# Nanobody edits against a bacterial DUF2384 protein

The target is a bacterial DUF2384 domain-containing protein.

Target sequence: MHIAMSAFILDTLAPDLIAAVRAGLPVTAVDDALASGRVTAAELDRLAIPRKTLAHRRAKGRLTPDQSDRLLRVLRIVTEAETAFADRVRAGIWLRRPTTTLGGEAPLDLLDTEIGARQVETLLGRIAHGIAA

Starting nanobody: QVQLVESGGGMVQPGGSLRLSCAASGFTFDWYYMSWVRRAPGKGPEWVSTISDKGDTTSYADSVKGRFTISRDNAKNTLYLQMNSLKPEDTALYYCARTIKLGEPYLFTHWGQGTQVTVSS

The predicted pose of the binder on its target:
């Protein structure tokens, strides 16, 4: 058992993180995301890995690269919202509230595509810098 | 914006002790695991230690077990590393890293500029 944890350095797009995604994150990454309280199982089912597919991946021990990317995309946006609001309750509410600037969709629901995620990031950037959306 | 500012580094003789601090701002500190990572001259990054968001679970690299103690004060948004019995091999730039646990691996989302620890020969 490798007790010493592999470290993923640093901020964005580190080569070690890219390699980890390409190999597939361990399936326990889903359990950790749920335990954090940041997202629900229903949300991950819609946004990252469907429940039926997750059951299959548990037998394999690892997510696919695509599922790993989608999970990380969700977690990235959630952490950006937490940072922008500096308040976990307000960030959580904002992520789930239909928003006119996003065509009436909740920010979290747009994270099923990279284009949607980029729109949410742009809006969070405006909030973080004090520019209303 | 996320800011992590490390301090407490310096020059110390082998066998000595140092206590590193990391002041965190711009995010909800107690939502995140926190880690110490070090980079020795000419080497890649090496994970040192991680502490859970509530401070109730800690883990250490084998090379530092029994000598280093990670802790946090969530009321002060501060992470600490107590380093005892320092060795020349501990000489490195030490970074504080905001961390998410993803199964086995830790994901470091942000890190500071580091604080230099030098253990003189």
């Amino acid at each position: 058992m490798h007790i010493a944890m592999s470290a993923f350095i640093l901020d964005t797009l580190a080569p070690d993180l890219i390699a980890a995604v390409r190999a597939g994150l361990p399936v326990t990454a889903v359990d950790d995301a749920l335990a954090s309280g940041r997202v629900t199982a229903a949300e991950l089912d819609r946004l990252a890995i469907p429940r039926k597919t997750l059951a299959h991946r548990r037998a394999k021990g690892r997510l696919t690269p695509d599922q790993s990317d989608r999970l990380l995309r969700v977690l990235r946006i959630v952490t950006e919202a937490e940072t922008a609001f500096a308040d976990r309750v307000r960030a959580g509410i904002w992520l789930r509230r239909p928003t006119t600037t996003l065509g009436g969709e909740a920010p979290l629901d747009l994270l099923d595509t990279e284009i949607g995620a980029r729109q949410v990031e742009t809006l969070l950037g405006r909030i973080a810098h004090g520019i209303a959306a | 914006q996320v800011q992590l500012v490390e301090s407490g580094g310096g020059m110390v003789q082998p066998g000595g002790s140092l206590r590193l601090s990391c002041a965190a701002s711009g995010f909800t500190f107690d939502w995140y695991y926190m880690s110490w990572v070090r980079r020795a001259p000419g080497k890649g990054p090496e994970w040192v230690s991680t502490i859970s968001d509530k401070g109730d679970t800690t883990s250490y690299a084998d090379s530092v077990k029994g000598r280093f103690t990670i802790s946090r004060d969530n009321a002060k948004n501060t992470l600490y590393l107590q380093m005892n019995s320092l060795k020349p091999e501990d000489t490195a730039l030490y970074y504080c890293a905001r961390t998410i646990k993803l199964g086995e691996p830790y994901l470091f989302t942000h890190w500071g500029q580091g604080t230099q620890v030098t253990v003189s020969s």

Every structure here is predicted, and every binding outcome is inferred from those models rather than measured.

## CDR1 and the nonpolar side of CDR3

The first candidate is W31→Y/T57→S (numbering is sequential along each chain). In CDR1, W31 lies against target E82 and R88 and hydrogen-bonds through its backbone to target R38, while T57 in CDR2 has no steady contact. Predicted affinity is much lower. No reliable binding pose emerges, and the effects of the two edits cannot be separated here.

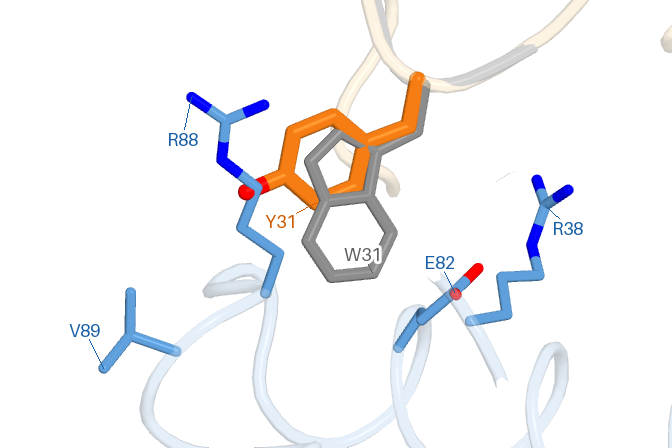
W31→Y is overlaid on the earlier pose, with the old side chain gray, the new one orange, and target R38, E82 and R88 blue. Here and below, any dashes link polar atoms that lie close in one sampled model; the text follows the consensus of the predictions, so the two can differ.

Y32→K/P105→N replaces a CDR1 tyrosine that touches target T79 and hydrogen-bonds to target E82, and a CDR3 proline resting on target F8 and P26. The pair is expected to reduce affinity sharply. The binder's placement becomes uncertain, possibly because both edits exchange packing rings for flexible polar groups.

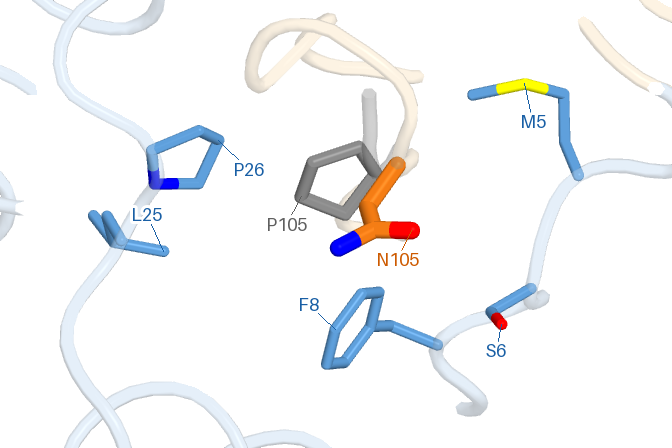
P105→N is overlaid near target F8, L25 and P26.

W31→Y/P105→F alters the tryptophan beside target E82 and R88 and the proline on target F8 and P26. Predicted binding is essentially unchanged, so the starting sequence remains the working design. In a shifted pose, Y31 contacts target R38 and hydrogen-bonds to R88, F105 covers target F8, A20, L25 and P26, and binder I100 reaches target T79. A gain at one site may offset a loss at the other.

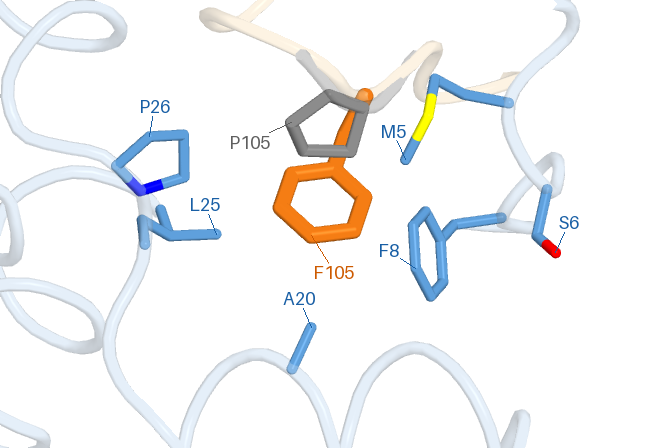
P105→F is shown with target F8, A20, L25 and P26.

W31→Y alone changes only the ring against target E82 and R88. It is predicted to be strongly deleterious. The binder has no dependable pose, which suggests that tyrosine suits this site poorly and that F105 compensates in the preceding candidate.

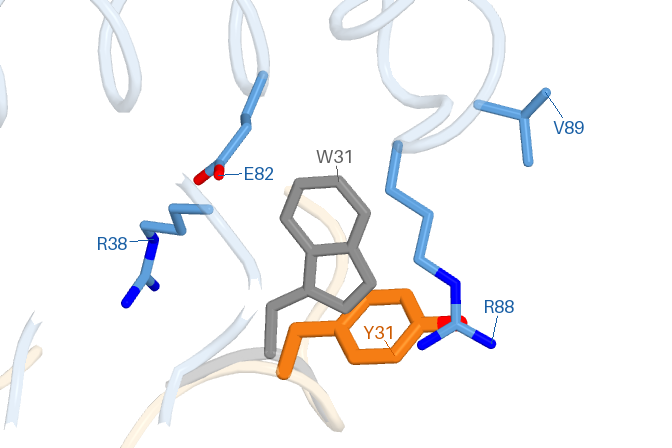
W31→Y is overlaid beside target R38, E82 and R88.

L107→I edits a CDR3 residue that only grazes target F8, L17 and L72. Predicted binding is greatly reduced, and the complex is poorly defined. Such light contacts do not explain the loss.

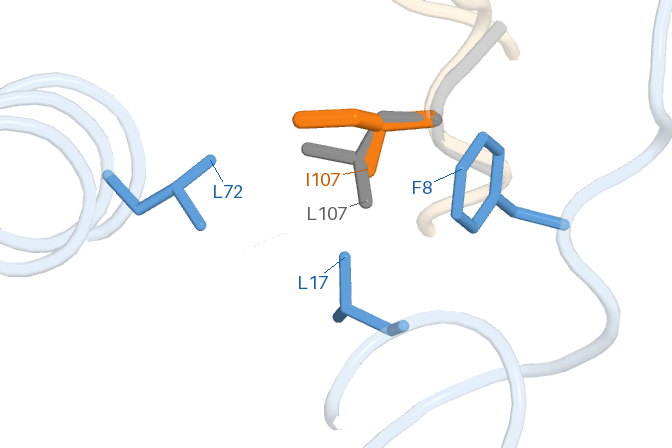
L107→I is overlaid near target F8, L17 and L72.

P105→F alone replaces the proline on target F8 and P26. Predicted affinity is much higher, and this becomes the working design. The pose shifts, F105 settles against target A20, L25 and P26, and binder E104 gains a salt bridge to target R62. The larger aromatic ring probably covers this hydrophobic patch better than proline does.

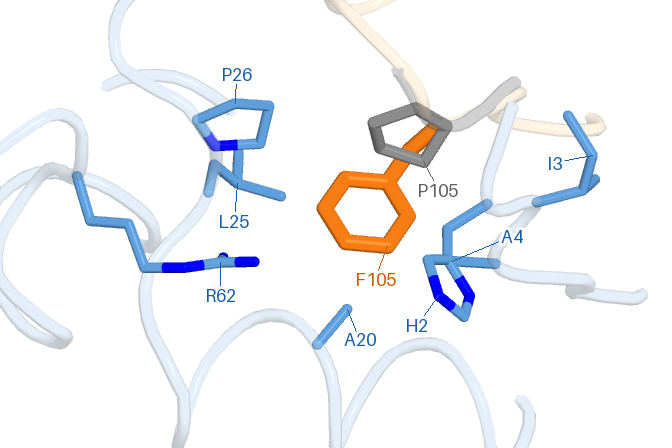
P105→F is shown with target A20, L25, P26 and R62.

## CDR3 around target A29 and D32

G103→N adds a side chain where the binder backbone hydrogen-bonds to target D32. The edit is expected to reduce affinity markedly. No clear pose remains, perhaps because this bond requires a close approach or a backbone conformation that glycine accommodates best.

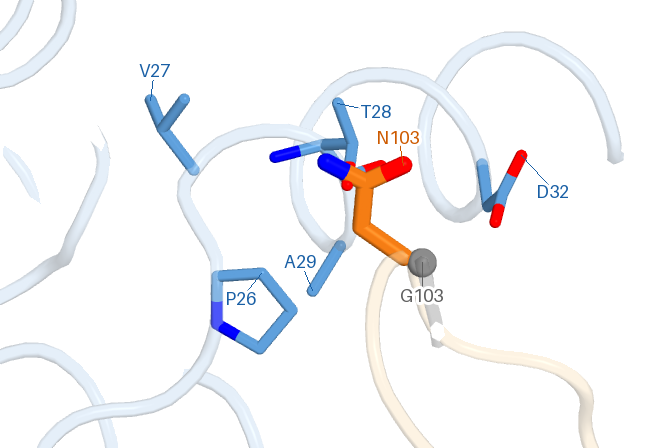
G103→N is overlaid near target T28, A29 and D32.

G103→L/F105→N changes both the glycine bonded to target D32 and the ring on target A20, L25 and P26. Predicted affinity is far lower. The model cannot place the binder reliably, and both crowding at 103 and lost hydrophobic surface at 105 may contribute.

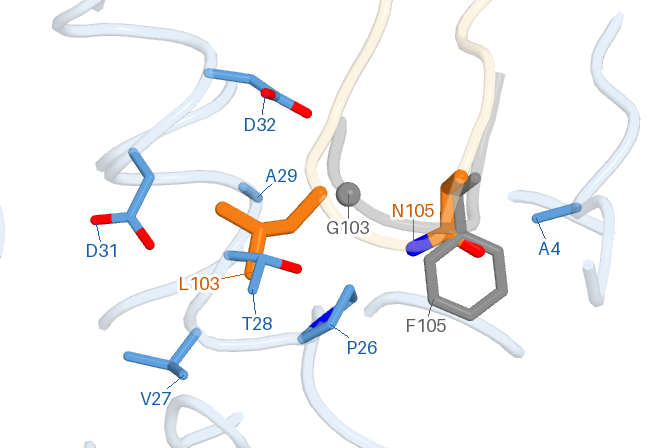
G103→L/F105→N is overlaid near target P26, A29 and D32.

L102→I rearranges the side chain that rests on target A29. This is predicted to be highly deleterious, and the binding orientation becomes uncertain. Since hydrophobicity is preserved, shape is the likelier cause: isoleucine branches next to the backbone and may strain the loop.

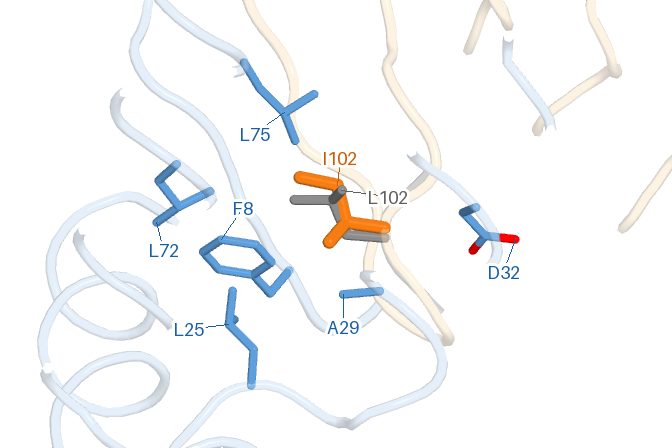
L102→I is shown with target A29, D32, L72 and L75.

With G103→Y, an aromatic residue replaces the glycine bonded to target D32. Predicted binding is severely reduced. The pose is again unresolved, consistent with a position that has little tolerance for side chains.

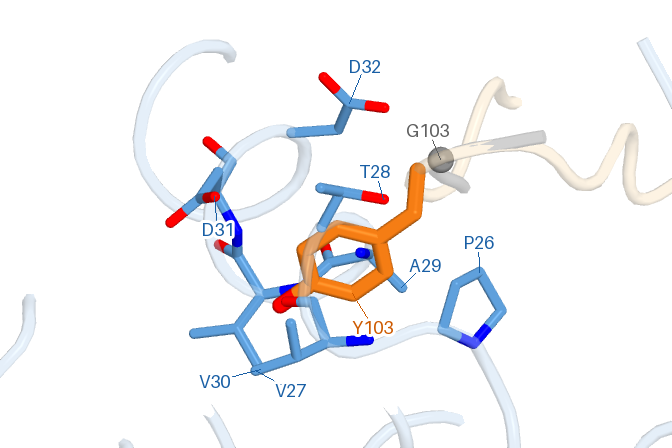
G103→Y is overlaid beside target T28, A29 and D32.

L102→N/G103→W alters the neighbors that contact target A29 and D32, respectively. A large reduction in affinity is expected. No convincing complex forms, plausibly because asparagine is too polar, tryptophan too bulky, or both.

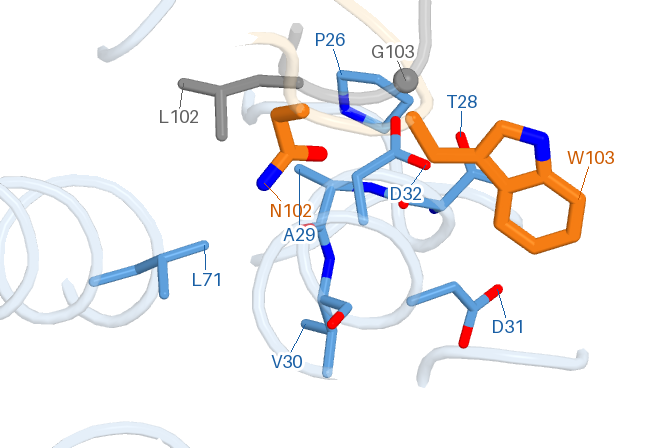
L102→N/G103→W is overlaid near target P26, A29 and D32.

## Polar contacts with target D32, E82 and T83

K101→N/T109→I replaces a lysine salt-bridged to target D32 and a threonine that brushes target L10. Predicted affinity is much lower. The binder lacks a settled position; losing the charge pair is a plausible cause, although neither edit is isolated.

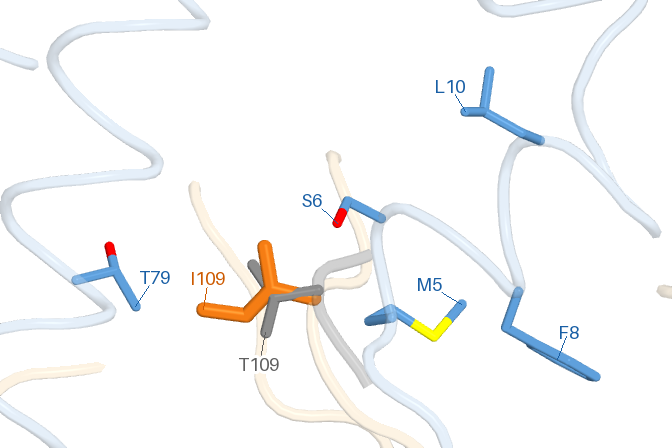
T109→I is shown with target F8, L10 and T79.

Y32→R/F105→L changes the tyrosine hydrogen-bonded to target E82 and the phenylalanine on target A20, L25 and P26. The combination is predicted to be strongly deleterious and yields no trustworthy pose. Arginine may miss tyrosine's geometry despite complementing the glutamate's charge, and leucine offers less packing surface.

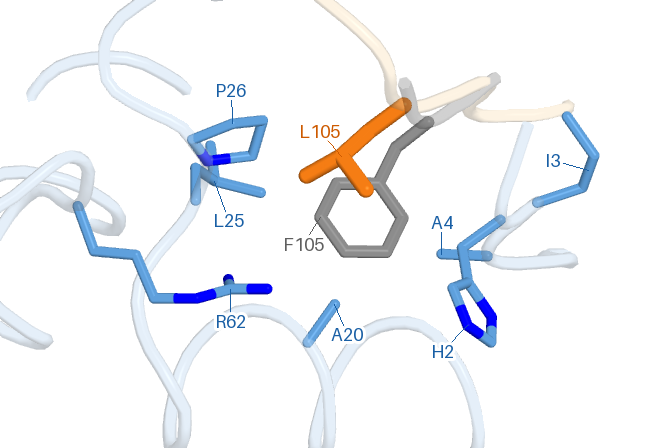
F105→L is overlaid near target A20, L25 and P26.

R98→L/F105→L replaces the arginine hydrogen-bonded to target T83, along with the same ring on the hydrophobic patch. Predicted binding is greatly reduced, with the placement left uncertain. Leucine cannot supply arginine's hydrogen bond, but the shared F105→L edit could account for both this result and the previous one.

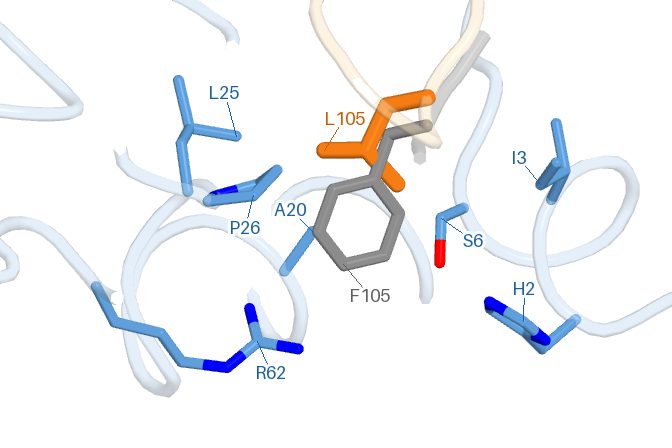
F105→L is shown with target A20, L25, P26 and R62.

K101→Y changes only the lysine paired with target D32. The edit is expected to reduce affinity steeply. No well-defined pose results, and since both uncharged replacements accompany large losses, the salt bridge probably matters.

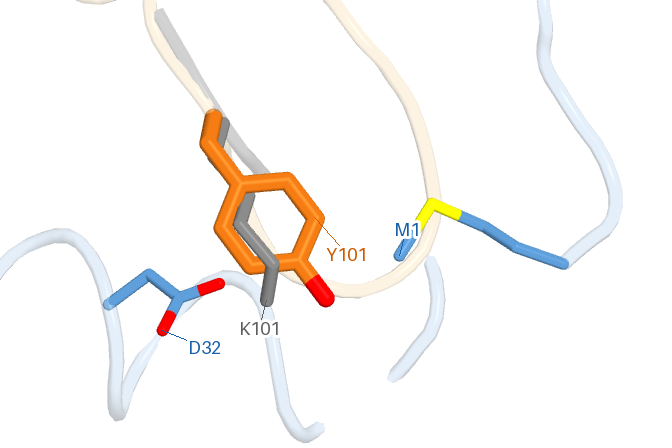
K101→Y is overlaid near target M1 and D32.

## Packing side chains in CDR1 and CDR3

L102→H substitutes the leucine against target A29. Predicted affinity is far lower. The interface cannot be modelled reliably, perhaps because a rigid, polar ring fits this nonpolar contact poorly.

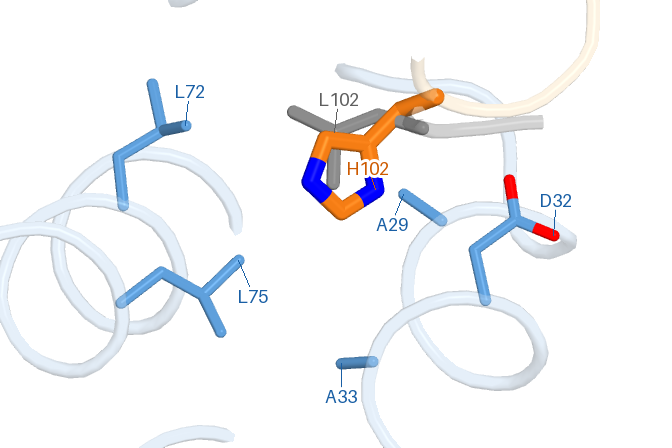
L102→H is shown with target A29, D32, A33 and L75.

W31→G/L102→A trims the tryptophan, which in the working design contacts target E82, D87 and R88, and the leucine on target A29. Predicted binding is reduced, though less than with the other edits at 102. G31 keeps the backbone bond to target R38, A102 only skims target P26, A29 and D32, and binder T28 now meets target R88. Smaller residues may sacrifice packing without obstructing the pose.

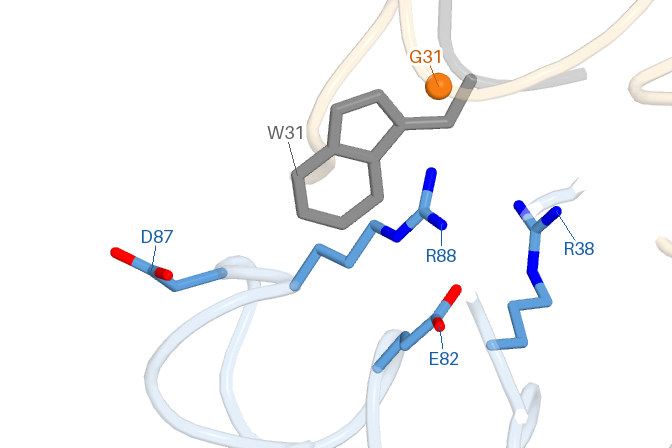
W31→G is shown with target R38, E82, D87 and R88.

F105→W/Y106→V replaces the ring on target A20, L25 and P26 and a tyrosine in faint contact with target S6. The pair is predicted to be beneficial and is carried forward. W105 lies against target A20 and P26, and V106 meets target I3. In CDR1, T28 gains hydrogen bonds to target E82, while W31 gains one to the backbone of target S36 and loses contact with target D87. Better nonpolar fit may underlie the gain, but neither edit can be credited alone.

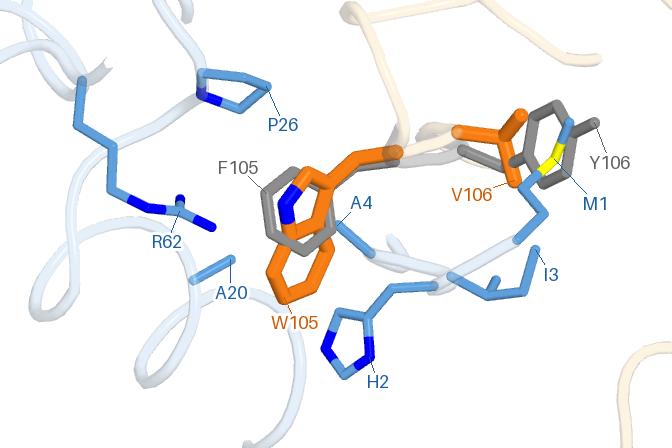
F105→W/Y106→V is shown with target I3, A20 and P26.

## The whole interface

The best design carries P105→W/Y106→V relative to the start. Its predicted affinity is much higher than the starting nanobody's, and its modelled interface is well defined.

Final nanobody: QVQLVESGGGMVQPGGSLRLSCAASGFTFDWYYMSWVRRAPGKGPEWVSTISDKGDTTSYADSVKGRFTISRDNAKNTLYLQMNSLKPEDTALYYCARTIKLGEWVLFTHWGQGTQVTVSS

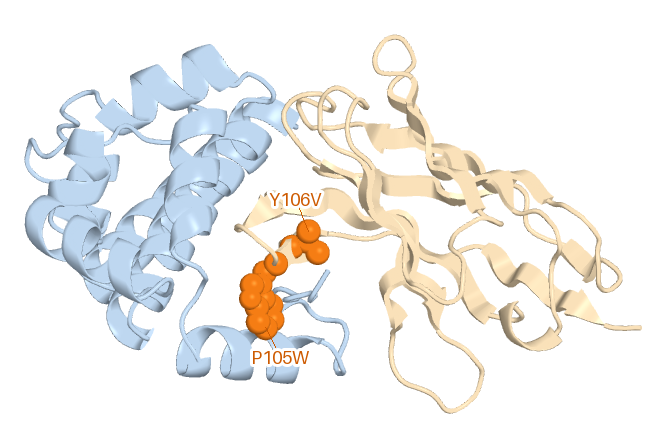
The final complex shows the target in pale blue, the binder in pale orange, and the P105→W/Y106→V side chains as orange spheres.

The predictions favor a large aromatic residue at binder position 105, against target A20 and P26: phenylalanine or, better, tryptophan together with V106. Nearby, they favor a positive K101 and a glycine at 103 facing target D32, with leucine at 102 on target A29 and at 107 on target L17. In CDR1, they favor W31 among target R38, E82 and R88. Binder Y32 and R98 supply hydrogen bonds to target E82 and T83 and appear worth keeping, though neither is edited alone.

The models argue against adding a side chain at 103, removing the charge at 101, placing polar residues at 102, or using tyrosine at 31. Even isoleucine for leucine at 102 or 107 carries a large predicted cost, so this target appears to select for side-chain shape as well as chemistry.